Editing a minibinder against a NIPSNAP domain-containing protein

The surface this binder covers is a stretch of beta strands and the helices beside them, on a NIPSNAP domain-containing protein from Alphaproteobacteria. It mixes aromatic and aliphatic side chains with charged ones. The binder is a helical minibinder of 65 residues. Every structure and binding effect described here is computed, not measured.

Target sequence: MTSYHCIIDLKPNANELAFAQAVSTWFGLLQTAGKVARWHLSRRKLRLAGAGFGDFMLVVEFVDMAQMDRAFAHLEEGDHDALRSYTQMHGMIDRAEVGLYRPYPDPVAVERLSLI

Starting binder: HRATRAEVDAKAREVRALYDEVRRAQTDEDERHELGFYRLAINQAVHIGDLELLKRVRRELLAAR

The two are predicted to dock like this:
Amino acid sequence: MTSYHCIIDLKPNANELAFAQAVSTWFGLLQTAGKVARWHLSRRKLRLAGAGFGDFMLVVEFVDMAQMDRAFAHLEEGDHDALRSYTQMHGMIDRAEVGLYRPYPDPVAVERLSLI
Amino acid sequence: HRATRAEVDAKAREVRALYDEVRRAQTDEDERHELGFYRLAINQAVHIGDLELLKRVRRELLAAR
Repeated sequence: MTSYHCIIDLKPNANELAFAQAVSTWFGLLQTAGKVARWHLSRRKLRLAGAGFGDFMLVVEFVDMAQMDRAFAHLEEGDHDALRSYTQMHGMIDRAEVGLYRPYPDPVAVERLSLI
Repeated sequence: HRATRAEVDAKAREVRALYDEVRRAQTDEDERHELGFYRLAINQAVHIGDLELLKRVRRELLAAR
């Protein structure tokens, strides 16, 4: 599994439910096209975490790095429905921080360490 | 800081060209696919107008060259 993590703050007047619907529309299209395994949108609760944790956390899971690569190339191929959904979703975002994560330990690195 | 659309678009063109160069030079399949994350970051930075993210991606790609 490879996962994309995104910390999101919405624009001050953005409709949070409309944002969630736009997220579902976008990733639903990608999932139907076989370019995403699953996603999860979480709204931040309480203020204990610092401002860097944002209002929302989006986690997108890919079965491997190749699926992730195909998903990100999709936007450049000019799929108009996907681009509309993507633009609608991002139109509500004020700030986003992005990170790439993989399982740890890395199964490939553990396998290589087993070879003598 | 608020970057203009022109500043963001110009930086994005530069960083996309660098991305294509680094990706083309990568022969390891898994590492080439991992570079796809930078494509996401560039696209997101353009859509939200985040010039600083584009600069961070540029630094990472230069280091990978």

Each variant is made from the best design so far, which I call the parent. Edits are always to the binder.

1. The edit is Q to M at position 44, in helix 2. The starting design cannot be placed reliably on the target, so the glutamine's partners are unknown. Against the target, this edit makes for a worse predicted binder. The variant has no dependable placement either, leaving no contacts to explain the result.

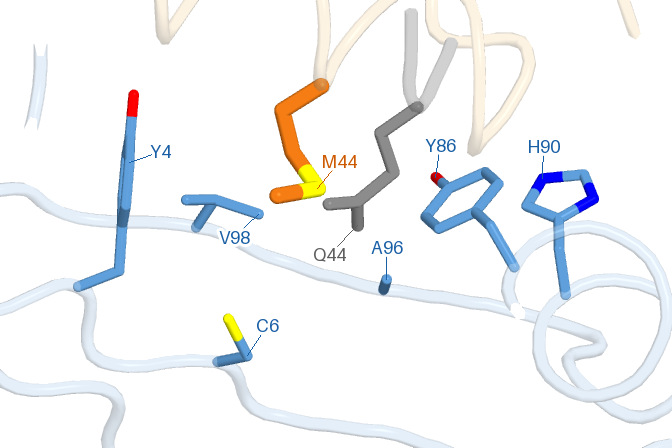
Q to M at position 44, with the old side chain in gray, the new one in orange and target residues, including Y4, H90 and V98, in blue. These views use one predicted model apiece and draw its polar contacts as dashes; some don't hold up in repeat predictions, and the text doesn't count them.

2. This variant combines R to P at position 32 with L to R at position 40, both in helix 2 and neither with known contacts. If the pair is applied, binding is expected to go down. The pose stays uncertain. Proline can disrupt a helix, but neither edit can be singled out.

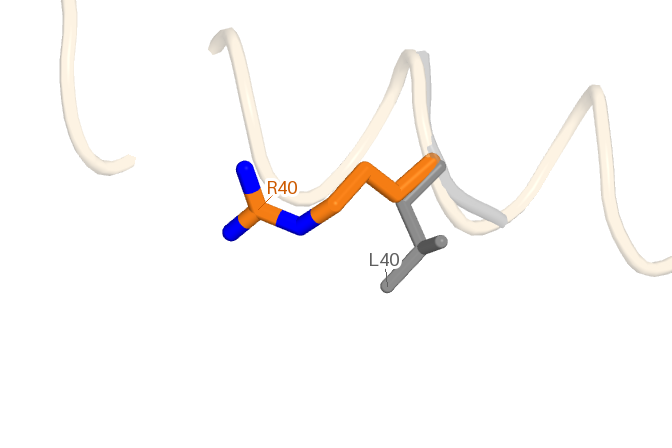
L to R at position 40, with the old binder laid onto the new pose and no target residue near enough to draw.

3. F to Y at position 37 adds a hydroxyl to a helix 2 ring whose surroundings are undetermined. The computed outcome is a loss of binding. Without a trustworthy pose, I can't say what the hydroxyl meets.

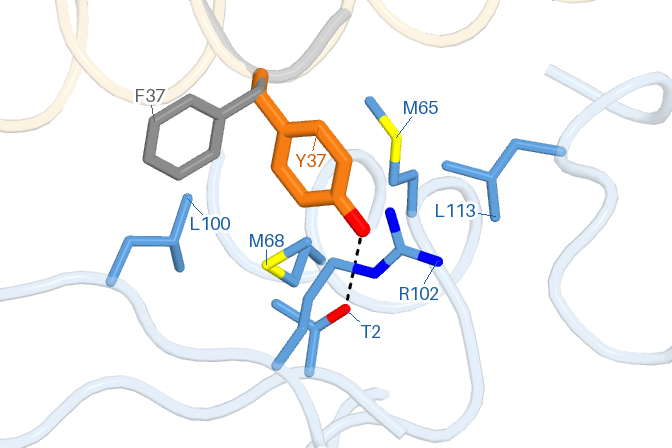
F to Y at position 37, with the old binder laid onto the new pose, near target M65, M68, L100 and R102.

4. I to S at position 48 swaps a branched hydrophobic residue in helix 2, its partners unknown, for a small polar one. The thing to know is that it weakens the modelled interaction. Lost hydrophobic surface is a possible cause, though the placement remains unresolved.

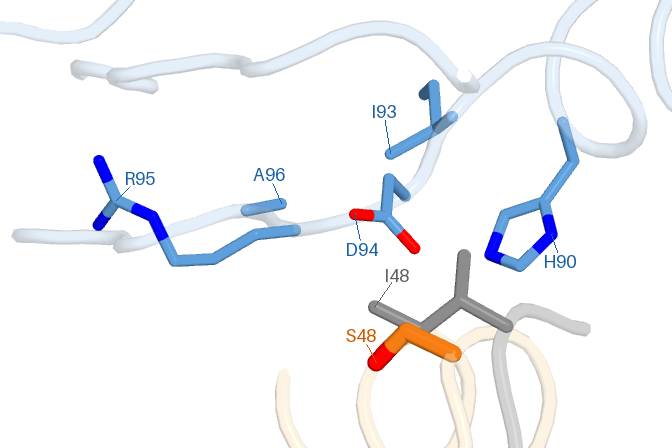
I to S at position 48, with target H90, I93, R95 and A96.

5. R to L at position 56 removes a positive charge from helix 3, again with no contacts to go on. It would seem that this leaves predicted affinity lower. No convincing pose emerges.

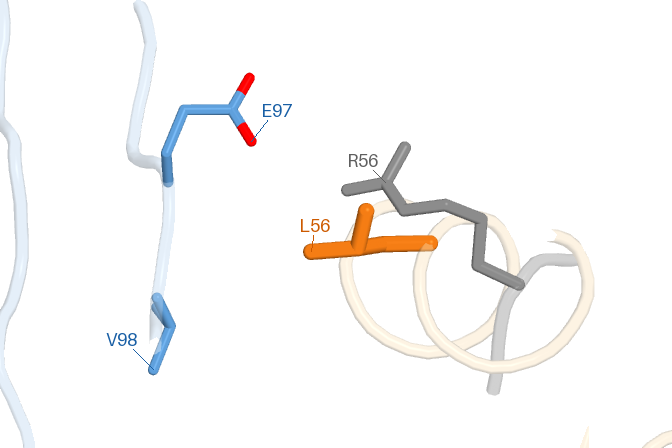
R to L at position 56, beside target E97 and V98.

6. R to W at position 56 replaces the same arginine with a large aromatic. This makes for a worse binder in the prediction, still without a settled pose. Two differently shaped hydrophobic residues both lose here, which suggests that the charge is useful.

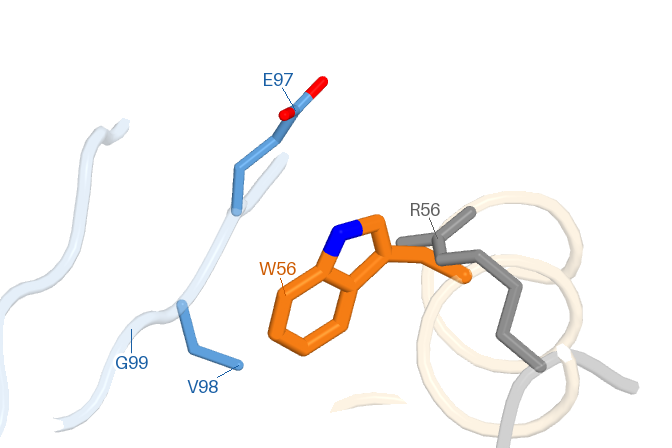
R to W at position 56, beside target E97, V98 and G99.

7. The edits are R to Y at position 23, in helix 1, and R to L at position 39, in helix 2. Neither arginine has an assignable partner in the parent. With both applied, computed binding goes down. Losing positive charge may matter, but the pose is unreliable and the two effects can't be separated.

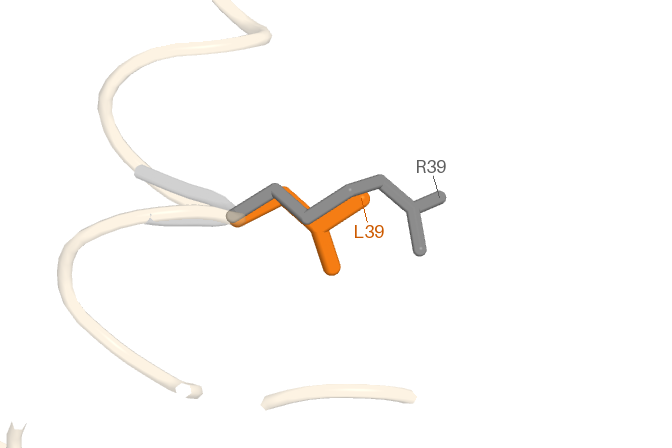
R to L at position 39, with the old binder overlaid on the new pose and no target residue within drawing range.

8. I to Y at position 48 puts an aromatic ring in place of the isoleucine, whose contacts are still undefined. The outcome is a predicted loss of binding, with no clear placement. Since serine also loses, a medium aliphatic side chain may fit best. The starting design is still the parent.

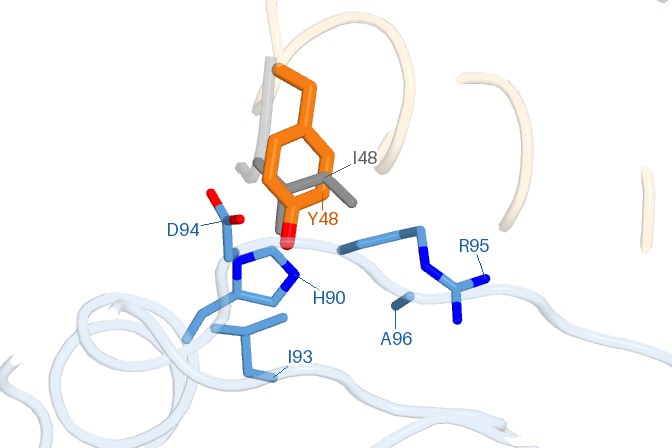
I to Y at position 48, with target H90, I93, R95 and A96.

9. L to H at position 40 exchanges a helix 2 leucine, with no established contacts, for a polar ring. This greatly strengthens the predicted interaction, and the variant becomes the parent. The binder now has a credible pose, in which H40 hydrogen-bonds to target Y4 and rests against target Y4 and F72. Histidine plausibly suits a spot offering both aromatic rings and a hydroxyl, although simply removing leucine could also be what helps.

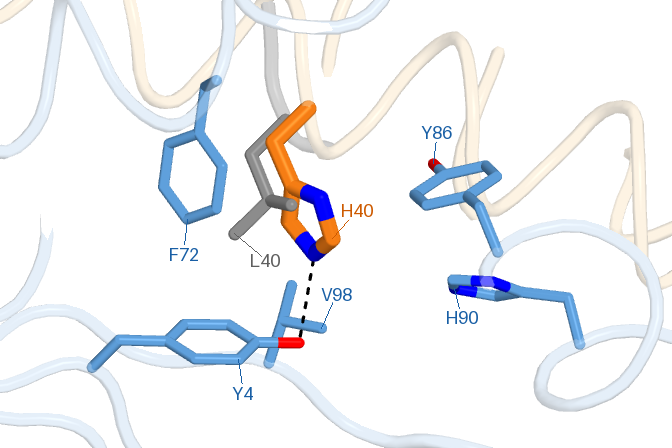
L to H at position 40, among target Y4, F72, Y86 and H90.

10. The edit is H to N at position 47, in helix 2, where the histidine lies against target Y86 and H90. It appears to leave modelled affinity lower, so H47 stays. N47 hydrogen-bonds to Y86 and still touches H90, but binder Q44 loses its hydrogen bond and packing with H90. Binder F37 gains contact with target F72, and binder I48 with target R95 and A96. Those additions apparently don't make up for the missing ring and the looser hold around H90.

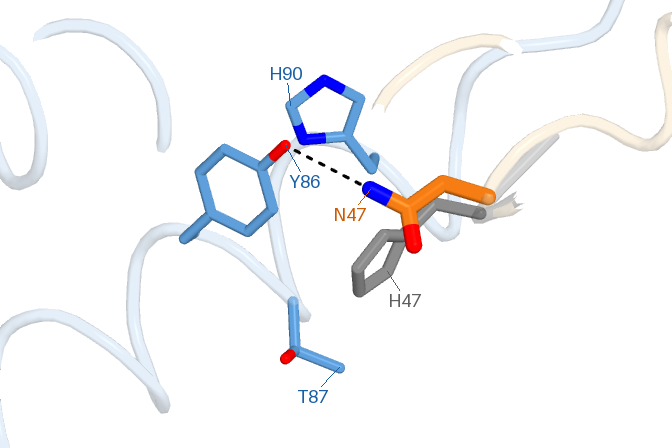
H to N at position 47, facing target Y86, T87 and H90.

11. D to E at position 30 lengthens an acidic side chain in helix 2 that only grazes target M65. Against the target, this makes for a better predicted binder, and it is carried forward. E30 settles against M65 and forms a salt bridge with target R102, while binder F37 picks up target F72. The extra methylene probably supplies both reach and packing surface.

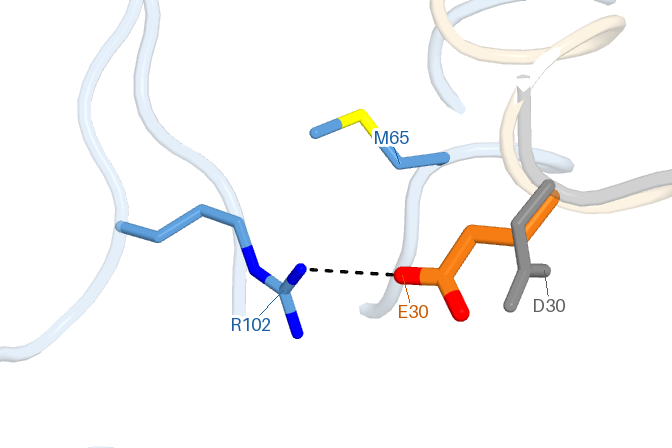
D to E at position 30, with target M65 and R102.

12. E to H at position 34 changes another helix 2 residue that leans on target M65. If it is applied, binding is predicted to fall sharply. H34 only brushes target M65 and M68, binder E30 loses its packing against M65, and binder F37 loses target F72. Glutamate's flexible stem likely fits along the methionine better than a rigid ring does.

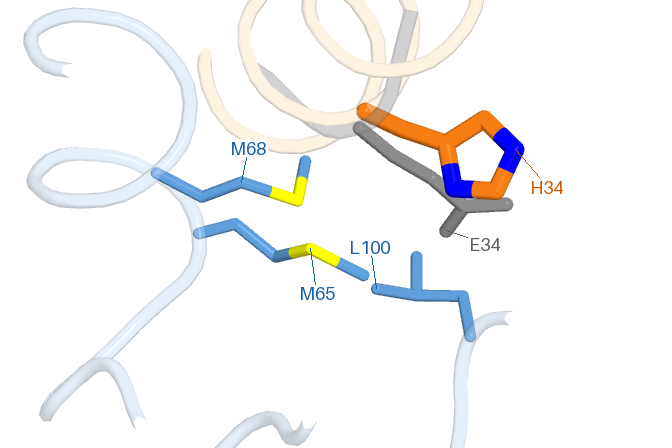
E to H at position 34, near target M65, M68 and L100.

13. This variant pairs E to S at position 30 with E to D at position 34. Both glutamates contact target M65, and E30 also pairs with target R102. The outcome is a large computed loss of binding, and the binder can no longer be placed with confidence. The shorter side chains may fall short of those partners, but each edit's share is unknown. The parent keeps both glutamates.

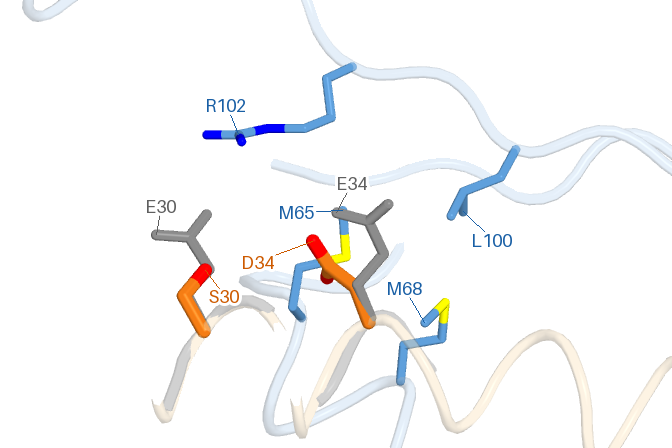
E to S at position 30 and E to D at position 34, with the variant laid onto the earlier design's pose, near target M65, M68 and R102.

14. H to G at position 40 removes the ring that hydrogen-bonds to target Y4 and sits against Y4 and F72. The thing to know is that it leaves the predicted interaction about the same, and the parent keeps H40. G40 makes only glancing contact with target F72 and Y86, and binder F37 loses F72. Binder Q44 trades its hydrogen bond to target H90 for a backbone one with Y86, and binder H47 gains target T87. These shifts may compensate, or histidine's earlier gain may owe much to getting leucine out of the way.

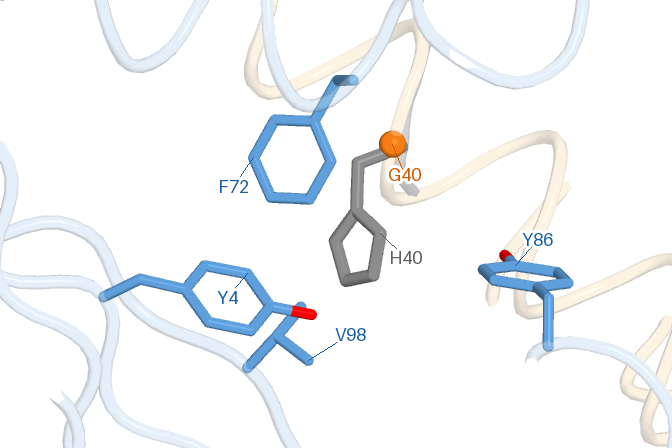
H to G at position 40, with target Y4, F72, Y86 and V98.

15. The edits are Q to M at position 44 and L to M at position 53. Q44 hydrogen-bonds to target Y4 and H90 and lies against H90, while L53, in helix 3, touches target V98. It would seem that the pair leaves predicted affinity higher, and both join the parent. M44 gives up the hydrogen bonds and nestles among target H90, A96 and V98. M53 keeps V98, and binder I48 loses H90. Better hydrophobic coverage of the strand is a reasonable explanation, but neither edit can take the credit alone. The same edit at position 44 loses in variant 1, so its value may depend on M53 or on the edits kept since.

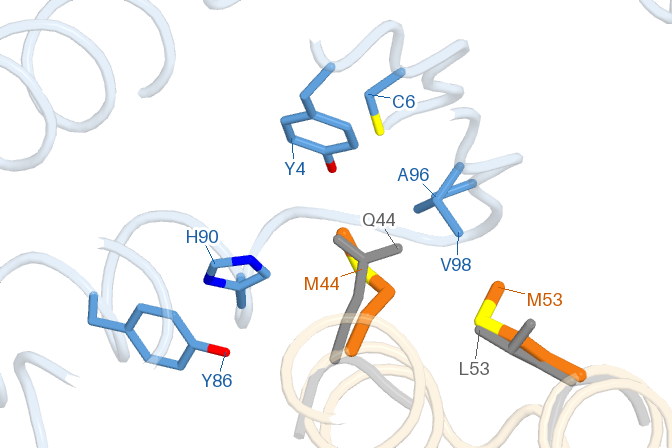
Q to M at position 44 and L to M at position 53, with target Y4, H90, A96 and V98.

16. N to Y at position 43 enlarges a helix 2 residue that just reaches target Y86. This makes for a far worse binder in the model. Y43 lies against target L75 and Y86, binder H40 gains Y86, and binder R16 forms a salt bridge with target E76, yet binder F37 comes off target F72. My guess is that the bulky ring shifts the helix, adding peripheral contacts at the expense of the central fit.

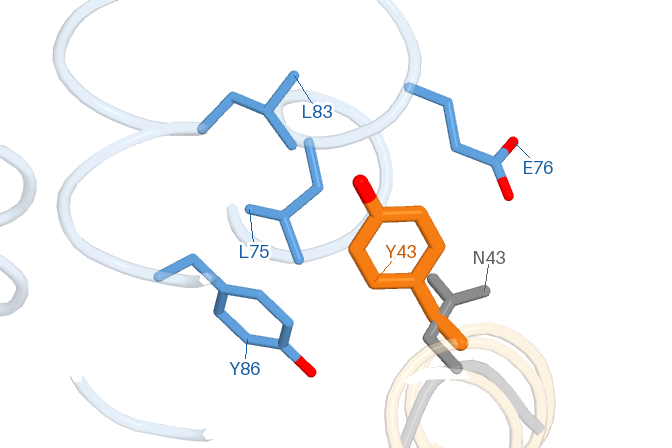
N to Y at position 43, among target L75, E76, L83 and Y86.

17. G to N at position 36 adds a side chain where helix 2 skims target M68, D69 and F72. With this edit, expected binding goes down steeply. N36 contacts and hydrogen-bonds to D69, but binder R23 loses its salt bridge to that residue. Binder R39 also loses target A73, and binder M44 loses target A96. Glycine probably lets the helix approach more closely than asparagine allows.

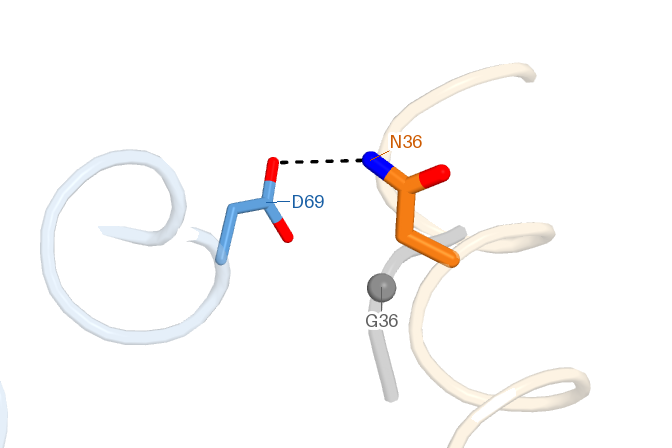
G to N at position 36, next to target D69.

18. F to W at position 37 enlarges the helix 2 ring seated among target Y4, M68, F72, V98, G99 and L100. The outcome is a large loss of predicted binding, so F37 stays. W37 keeps the strand contacts but loses M68 and F72 on the helical side. The pocket seems sized for phenylalanine, which would also fit the tyrosine result in variant 3.

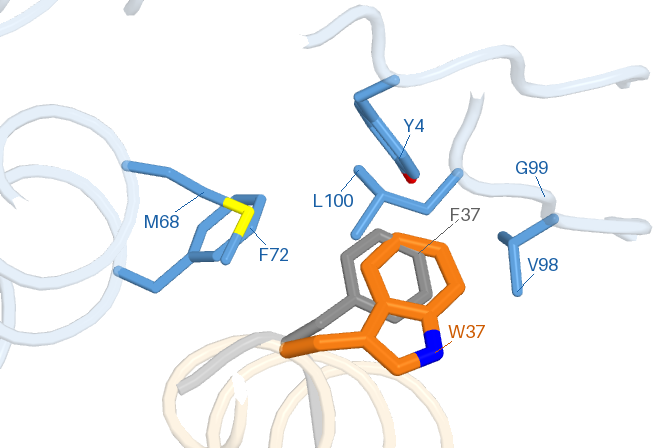
F to W at position 37, surrounded by target Y4, M68, F72, V98, G99 and L100.

The best design overall is variant 15, which is predicted to bind far better than the start and has a confidently modelled interface. It carries D to E at position 30, L to H at position 40, Q to M at position 44 and L to M at position 53.

Final binder: HRATRAEVDAKAREVRALYDEVRRAQTDEEERHELGFYRHAINMAVHIGDLEMLKRVRRELLAAR

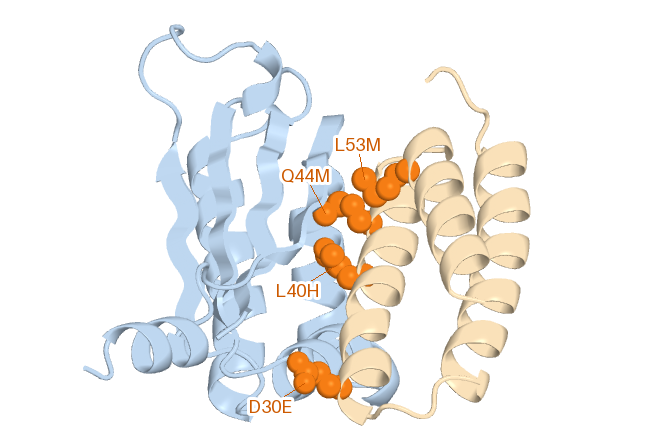
The whole final complex, with the target in pale blue, the binder in pale orange and the side chains that differ from the start as orange spheres.

What the predictions favor is a binder whose helix 2 fits closely between the target's strands and helices. At the center, they favor phenylalanine at position 37, spanning target M68 and F72 on one side and Y4 and V98 to L100 on the other. Position 40 does well with histidine, and about as well with glycine. Further along, binder H47 meets target Y86, T87 and H90, and binder I48 covers target I93, R95 and A96. Methionines at positions 44 and 53, favored as a pair, both reach target V98.

Around that core, the predictions favor long charged side chains. Glutamates at positions 30 and 34 lie against target M65, although the salt bridge from E30 to target R102 is not seen in the final model. Binder R23 pairs with target D69, R39 with target D69 and E76, and R56 with target E97, which may explain why the variants lacking these arginines lose. Binder H33, never edited, hydrogen-bonds to target D69 and touches M65 and A66.

The predictions argue against leucine at position 40, added bulk at 36, 37 or 43, shortening both glutamates, and the replacements tried at 34, 47 and 48. A new hydrogen bond or packing contact is no guarantee of better predicted binding, so check what the rest of the interface gives up to make it.